# Recognizing a HicB Antitoxin with a Nanobody

This site on a HicB family antitoxin, from a type II toxin-antitoxin system of Actinomycetota, poses a mixed chemical problem. One helix presents acidic, very small and hydrophobic residues side by side, next to a polar strand and loops. A binder must cover the nonpolar surface while finding partners for the polar groups it buries.

Target sequence: MFDVVIVAESEGGYSVFVPELPSVATQGETIEEARTNAQEAIEGYLEVMHEDGLPIPSVHRDRVAVHAA

Starting nanobody: QVQLVESGGGLVQAGDSLRLSCAASGRTRGLFNTAWFRQAPGKEREFVAAILAYRGRTYYADSVRGRFTISKDNAKNTVNLRMNSLKSEDTAIYYCAASNLFVLHNPGLEEYYDYWGQGTQVTVSS

A model of the two together, with the target as the first chain:
Amino acid sequence: MFDVVIVAESEGGYSVFVPELPSVATQGETIEEARTNAQEAIEGYLEVMHEDGLPIPSVHRDRVAVHAA
Amino acid sequence: QVQLVESGGGLVQAGDSLRLSCAASGRTRGLFNTAWFRQAPGKEREFVAAILAYRGRTYYADSVRGRFTISKDNAKNTVNLRMNSLKSEDTAIYYCAASNLFVLHNPGLEEYYDYWGQGTQVTVSS
């Protein structure tokens, strides 16, 4: 299971970010298409990384406080 | 830390064939997508073709499909564009581009590519 972040774009369509796999980028015209495309892209990326013997990058998540401008 | 160098451009006549090569050097591991773009005088740069590390999957702009073939030579670490049946509207500067992003869907967007070559001129006379 991988987390996906689906962002609605102001001009239409959706961008997809995969926090655990920052090199993966995809998109879709609907949320359903974006989800389907994300699954295929993640699977394809993992296949390439496995075949090439490349390690999956370590990802650290954190939260930071910010000051309003 | 990735360098891309195009070669093979030149002047040819309509109907001729030409082969472009893109040599990559530096930190080339993790380059998942390599593409060719082109820019004719007075026009926006447009996508031509892409090849992915994923199963050698290829993508073509409609204007070149059936005439151009993108391929990869892993031994030489080059990506080649074979252009057949050239037309005057194929006249442009051809750029090689590469990305550390894995983009399986719609890989023809310029914003996905971080590394660009200097370009090679292709001129097709009638």
């Amino acid at each position: 299971m991988f987390d996906v972040v689906i962002v609605a774009e102001s001009e239409g369509g959706y961008s997809v970010f995969v926090p655990e796999l920052p090199s993966v980028a995809t998109q879709g015209e609907t949320i359903e298409e974006a989800r389907t495309n994300a699954q295929e892209a993640i699977e394809g990326y993992l296949e390439v990384m496995h075949e090439d013997g490349l390690p999956i990058p370590s990802v650290h998540r954190d939260r930071v406080a910010v000051h309003a401008a | 830390q990735v360098q891309l160098v195009e070669s093979g451009g030149g002047l040819v006549q309509a109907g001729d064939s030409l082969r472009l090569s893109c040599a990559a050097s530096g930190r080339t591991r993790g380059l998942f997508n390599t593409a060719w773009f082109r820019q004719a005088p007075g026009k926006e740069r447009e996508f031509v073709a892409a090849i992915l590390a994923y199963r050698g999957r290829t993508y073509y702009a409609d204007s070149v499909r059936g005439r151009f073939t993108i391929s990869k030579d892993n031994a030489k670490n080059t990506v080649n564009l074979r252009m057949n049946s050239l037309k005057s509207e194929d006249t442009a500067i051809y750029y090689c581009a590469a990305s550390n992003l894995f983009v399986l869907h719609n890989p023809g967007l310029e914003e996905y590519y971080d590394y660009w070559g200097q370009g090679t001129q292709v001129t097709v006379s009638s």

Numbering runs sequentially along each chain, without an antibody scheme. All structures here are models, and computation rather than experiment decides whether a mutation strengthens, weakens or maintains binding.

The nanobody's CDR1 and CDR2 meet the target helix between Glu40 and Met49, while CDR3 bridges that helix and target residues Ser23 to Gln27. Each candidate is built from and compared with the incumbent, the best design so far, initially the starting nanobody.

## Y54R + L101V

Binder Tyr54 lies against the target's Gly44, Glu47 and Val48, and binder Leu101 against its Ser23. The candidate is far inferior by the score. Arg54 keeps target Val48 and forms a salt bridge with Asp52, while Val101 shifts to target Ala25. Binder Arg55 gains Val48 contact but loses its Glu47 salt bridge, and binder Phe32 leaves Val48. The new ion pair apparently cannot repay this rearrangement.

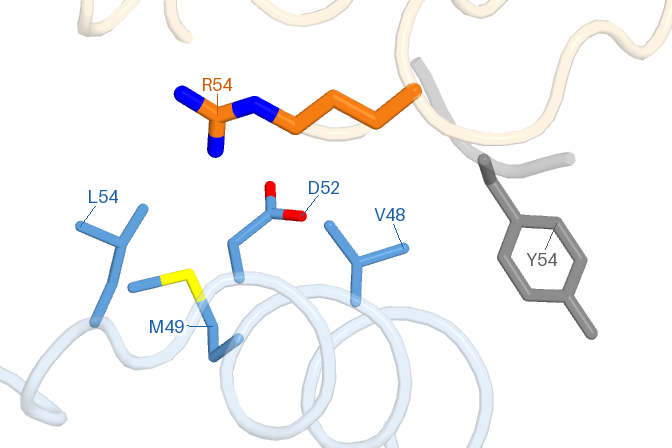
Y54R near target Val48, Met49, Asp52 and Leu54, with the old binder laid onto the new pose (old side chain gray, new orange, target blue). These views use one predicted model apiece and draw its polar contacts as dashes; the text follows the consensus of the predictions, so the two can differ.

## Y54R + N106P

The replacement of helix-facing Tyr54 is now paired with proline at binder Asn106, which only grazes target Gln27. The modelled interface deteriorates sharply, and no reliable pose emerges. Losing the aromatic ring may be costly, but proline could also distort CDR3.

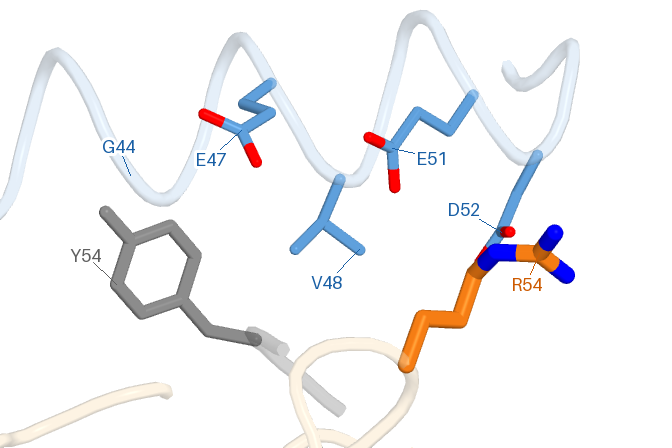
Y54R near target Gly44, Glu47, Val48, Glu51 and Asp52, with the variant laid onto the earlier pose.

## L101Q + F102Y

Binder Leu101 touches target Ser23. Its neighbor Phe102 makes backbone-to-backbone hydrogen bonds with target Ser23 and Ala25 and rests its ring on Ala41, Gly44 and Tyr45. The candidate is expected to be a much weaker binder and cannot be placed with confidence. Both mutations add polar groups, which may be costly to bury here.

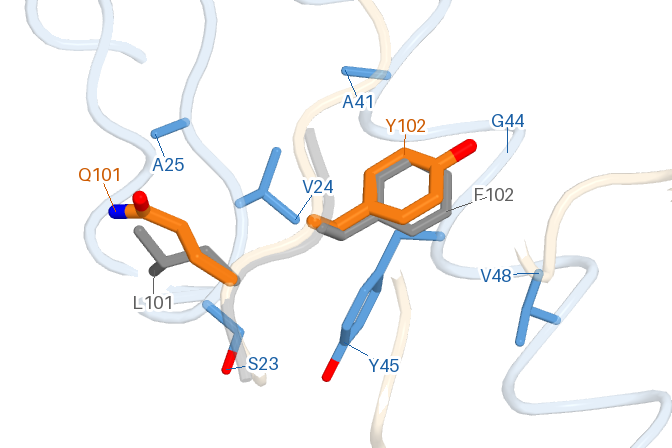
L101Q + F102Y near target Ser23, Ala25, Ala41, Gly44 and Tyr45.

## T34M + N100E

Binder Thr34 in CDR1 has no consistent target contact, and Asn100 in CDR3 brushes target Ser23. The modelled interface is essentially unchanged, and the incumbent stays. Met34 and Glu100 remain just as peripheral, which probably explains the tolerance.

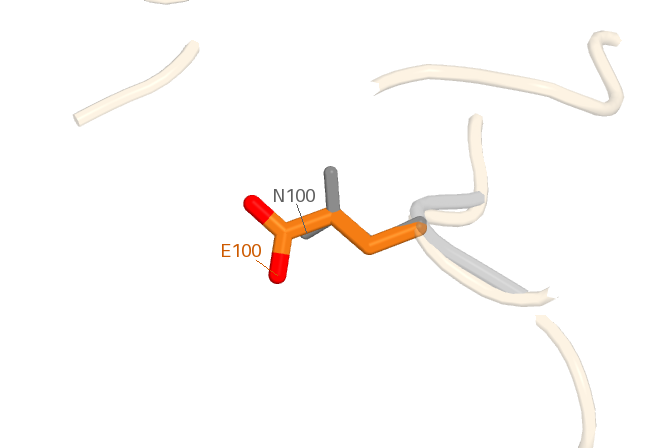
N100E, with no target residue close enough to be drawn.

## R29S + L104A

Binder Arg29 skims the target's Asp52, Gly53 and Leu54, while binder Leu104 covers its Glu40 and Ala41. By the score, the pair is greatly inferior, and its pose is uncertain. Shortening Leu104 is the likelier cause, since it had the more substantial contact and alanine offers little surface.

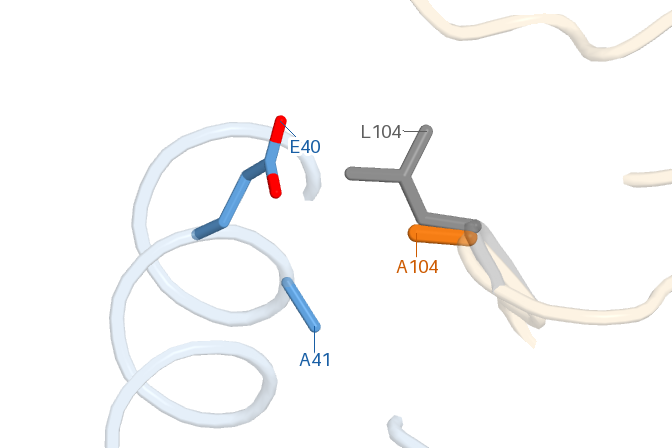
L104A beside target Glu40 and Ala41.

## Y54N + L101D

Small polar residues replace binder Tyr54, on the target helix, and Leu101, beside target Ser23. A much weaker binder is predicted, with no dependable pose. Asparagine cannot cover target Val48 as a ring does, and aspartate is costly to desolvate, so either could be responsible.

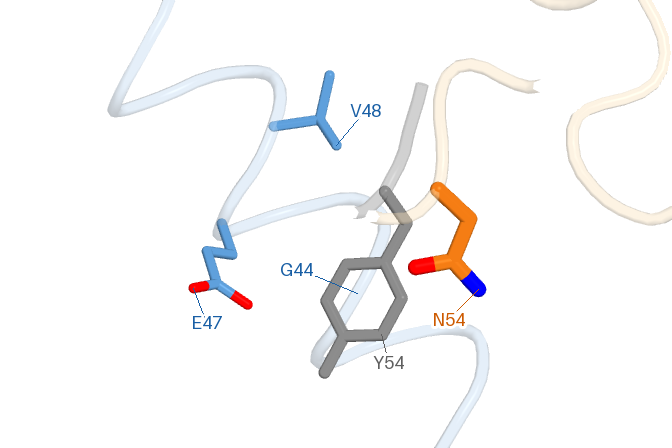
Y54N near target Gly44, Glu47 and Val48.

## A53V + F102V

Binder Ala53 has marginal contact with target Val48, and Phe102 spans the target's Ser23 loop and helix. The modelled interface deteriorates severely, leaving the arrangement unresolved. Valine is hydrophobic but probably too short to replace the ring, and added bulk at position 53 may contribute.

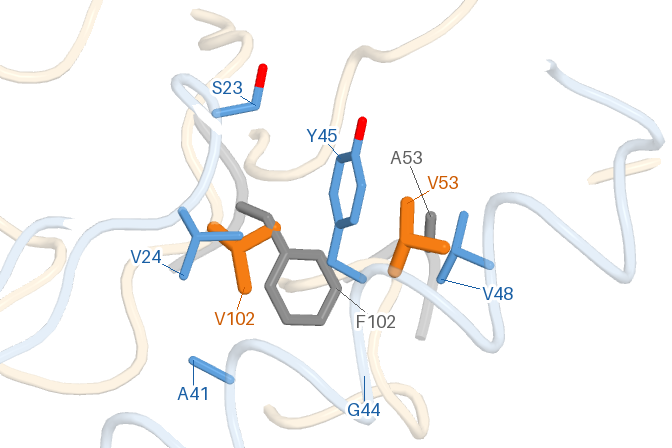
A53V + F102V near target Ser23, Val24, Ala41, Gly44, Tyr45 and Val48.

## L104H + H105G

Binder Leu104 sits on target Glu40 and Ala41. Binder His105 hydrogen-bonds to target Thr26 and Glu40 and leans on Asn37. This candidate is far inferior by the score and yields no trustworthy pose. Glycine removes a side chain linking strand to helix and may loosen CDR3.

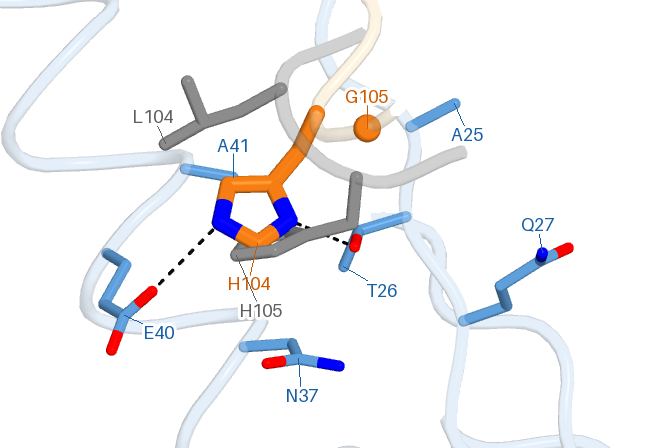
L104H + H105G near target Thr26, Asn37, Glu40 and Ala41.

## L104H + H105L

The same binder residues around target Glu40 change, with leucine now at 105. The candidate is expected to be a weaker binder than the incumbent. His104 keeps the contacts of Leu104 and hydrogen-bonds to Glu40, but Leu105 retains only target Asn37, and binder Arg57 loses its Glu40 salt bridge. Added contacts from binder Arg29 to target Leu54 and binder Asn100 to target Ser23 do not compensate. The milder loss than with glycine suggests that bulk at 105 has value even without hydrogen bonds.

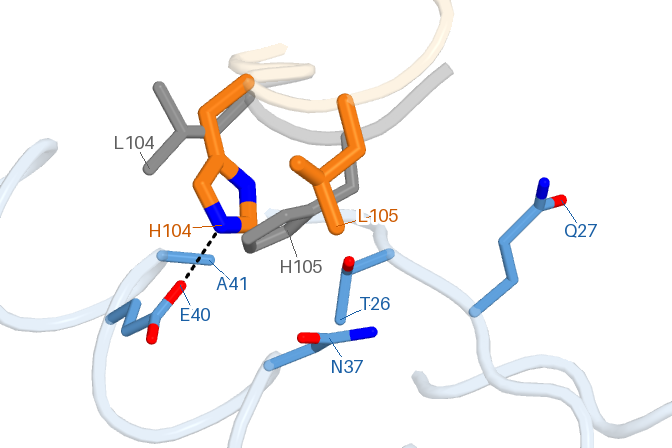
L104H + H105L near target Thr26, Gln27, Asn37, Glu40 and Ala41.

## L101F + F102W

Larger aromatics replace binder Leu101, at target Ser23, and Phe102, over target Ala41, Gly44 and Tyr45. The modelled interface deteriorates greatly. Yet Phe101 still touches Ser23, and Trp102 keeps the old contacts, adds target Val24 and Val48, and hydrogen-bonds to the Ala41 backbone. These contacts do not explain the loss, though crowding is possible.

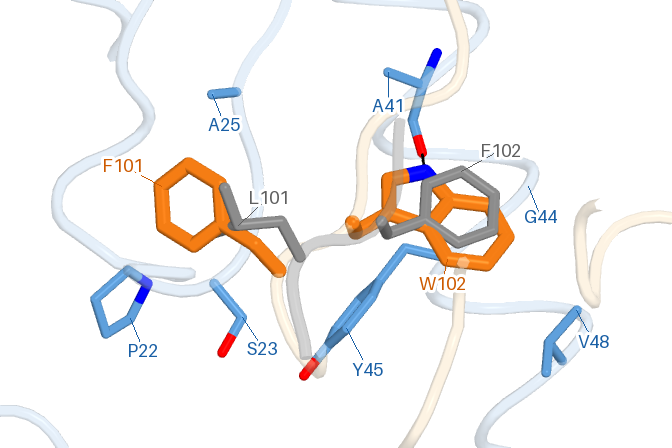
L101F + F102W near target Ser23, Ala25, Ala41, Gly44, Tyr45 and Val48.

## P107G + Y112L

In CDR3, Pro107 makes no persistent target contact, and Tyr112 lightly touches target Ala25 and Gln27. The result is inferior by the score. Neither new residue engages the target, although binder Arg29 settles against target Leu54. Proline and tyrosine may help hold CDR3 in shape, an effect that contacts alone would miss.

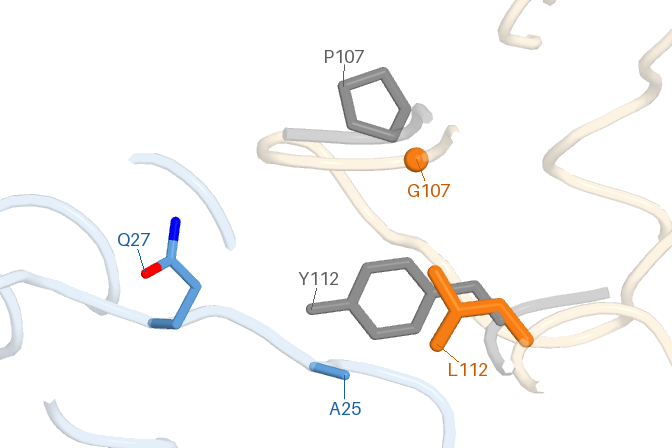
P107G + Y112L with target Ala25 and Gln27.

## R29S + N100D

Binder Arg29 lies at the fringe of target Asp52 to Leu54, and Asn100 at the fringe of target Ser23. Predicted binding is about level, so the incumbent is retained. Ser29 falls out of contact and Asp100 stays marginal. Arg29 seems dispensable, which supports blaming L104A for the earlier loss with R29S.

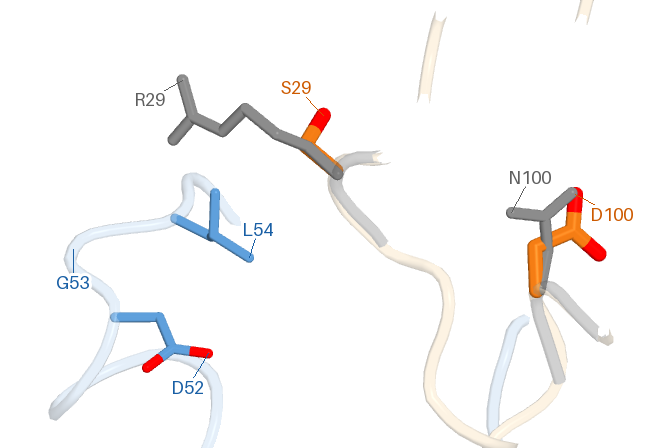
R29S + N100D with target Asp52, Gly53 and Leu54.

## R55V + L101N

Binder Arg55 forms a salt bridge with target Glu47, and Leu101 adjoins target Ser23. The candidate is expected to bind far more weakly, and its placement is unclear. Valine cannot pair with the carboxylate, and asparagine sacrifices nonpolar surface. Every candidate altering Leu101 has fared badly, though always with a second mutation.

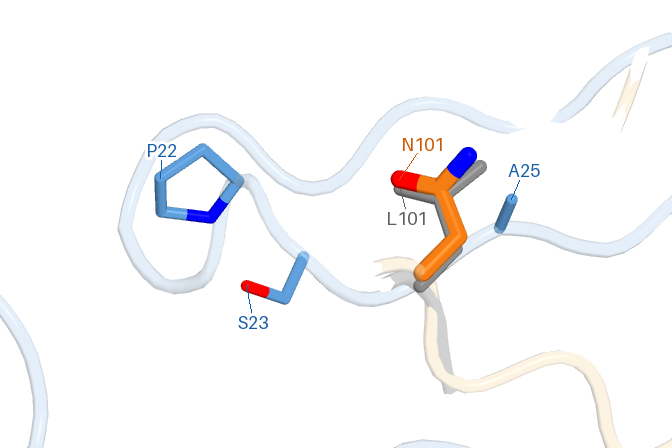
L101N near target Pro22, Ser23 and Ala25.

## F32Y + F102L

Binder Phe32 nestles against target Tyr45, Val48 and Met49, while Phe102 meets Tyr45 from CDR3. The score marks this pair as far inferior. Tyr32 trades Met49 for target Ser23. Leu102 keeps Tyr45 and the Ser23 backbone bond but loses Ala25, Ala41 and Gly44, and binder Asn100 gains a hydrogen bond to Ser23. Poorer coverage of the helix is a plausible cause.

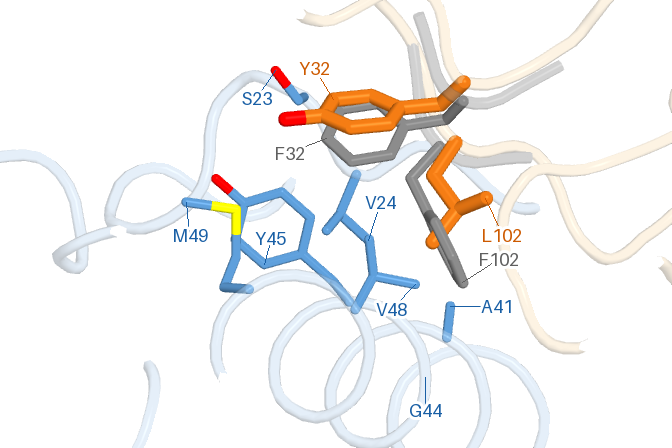
F32Y + F102L near target Ser23, Ala41, Gly44, Tyr45, Val48 and Met49.

## R29D + G30Y

In CDR1, Arg29 skirts target Asp52 to Leu54, and Gly30 has no regular target contact. The modelled interface improves, and this candidate becomes the incumbent. Tyr30 lies against target Met49 and Leu54, while Asp29 only grazes Leu54. The ring probably extends the hydrophobic contact beside binder Phe32, although the two mutations are not tested separately.

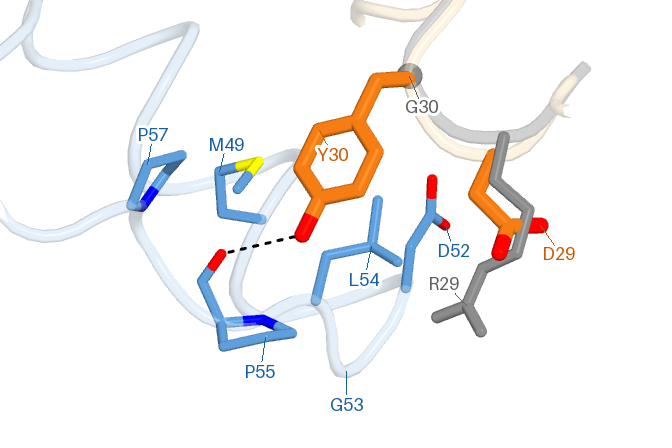
R29D + G30Y near target Met49, Asp52, Gly53, Leu54 and Pro55.

## H105Q + N106F

In the new incumbent, His105 hydrogen-bonds to target Thr26, Asn37 and Glu40, and Asn106 just reaches target Gln27. The candidate is superior by the score and takes over. Gln105 keeps the bonds to Thr26 and Glu40, touches Asn37 and bonds to its backbone, while Phe106 rests against Gln27. Binder Arg57 loses its Glu40 salt bridge. Preserving the polar network while covering more strand may explain the gain, but neither mutation can claim it alone.

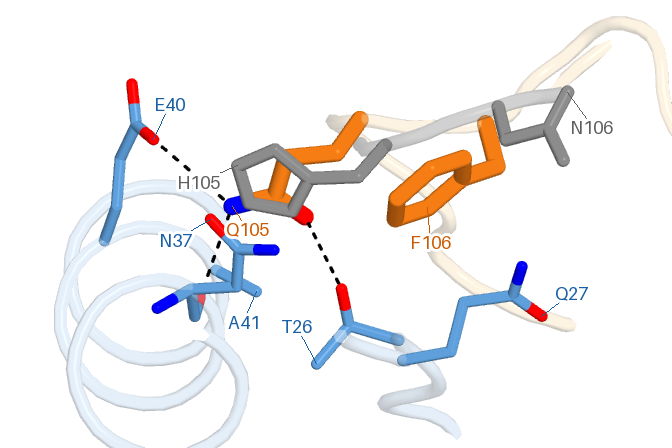
H105Q + N106F near target Thr26, Gln27, Asn37, Glu40 and Ala41.

## What the target asks of a binder

The best design carries R29D + G30Y + H105Q + N106F. It is expected to be a stronger binder than the starting nanobody, with moderate confidence in its modelled interface.

Final sequence: QVQLVESGGGLVQAGDSLRLSCAASGRTDYLFNTAWFRQAPGKEREFVAAILAYRGRTYYADSVRGRFTISKDNAKNTVNLRMNSLKSEDTAIYYCAASNLFVLQFPGLEEYYDYWGQGTQVTVSS

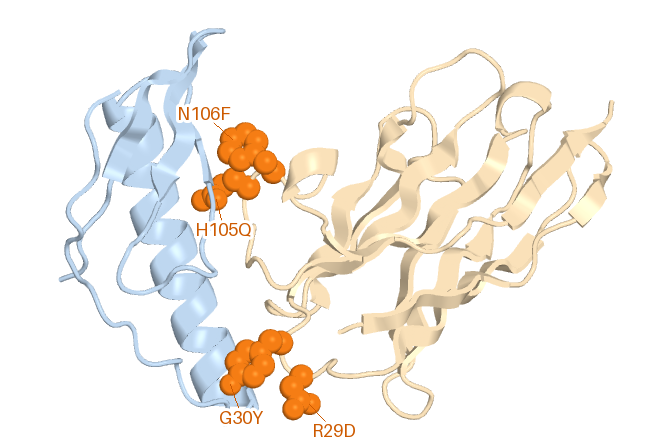
The final complex, with the target pale blue, the binder pale orange and side chains that differ from the start as orange spheres.

The predictions favor aromatic coverage of the target helix: binder Phe102 over Ala41, Gly44 and Tyr45, with its backbone bonded to Ser23 and Ala25; Phe32 against Tyr45, Val48 and Met49; and Tyr54 over Gly44 and Val48. Leucines at binder positions 101 and 104 flank Phe102. At the edges, rings are favored too. Binder Tyr30 meets target Met49 and Leu54 and bonds to the Pro55 backbone, Phe106 covers target Gln27, and Tyr112 touches Ala25 and bonds to Gln27.

The favored polar partners are binder Arg55 for target Glu47 and a hydrogen-bonding side chain such as Gln105 between target Thr26 and Glu40. Binder positions 29, 34 and 100 appear permissive.

Since all mutations come in pairs, the cautions are inferences. The models argue against shrinking, enlarging or adding polarity to binder residues 101 and 102, replacing Tyr54 with a nonaromatic polar residue, trimming Leu104, or putting glycine at 105 or 107.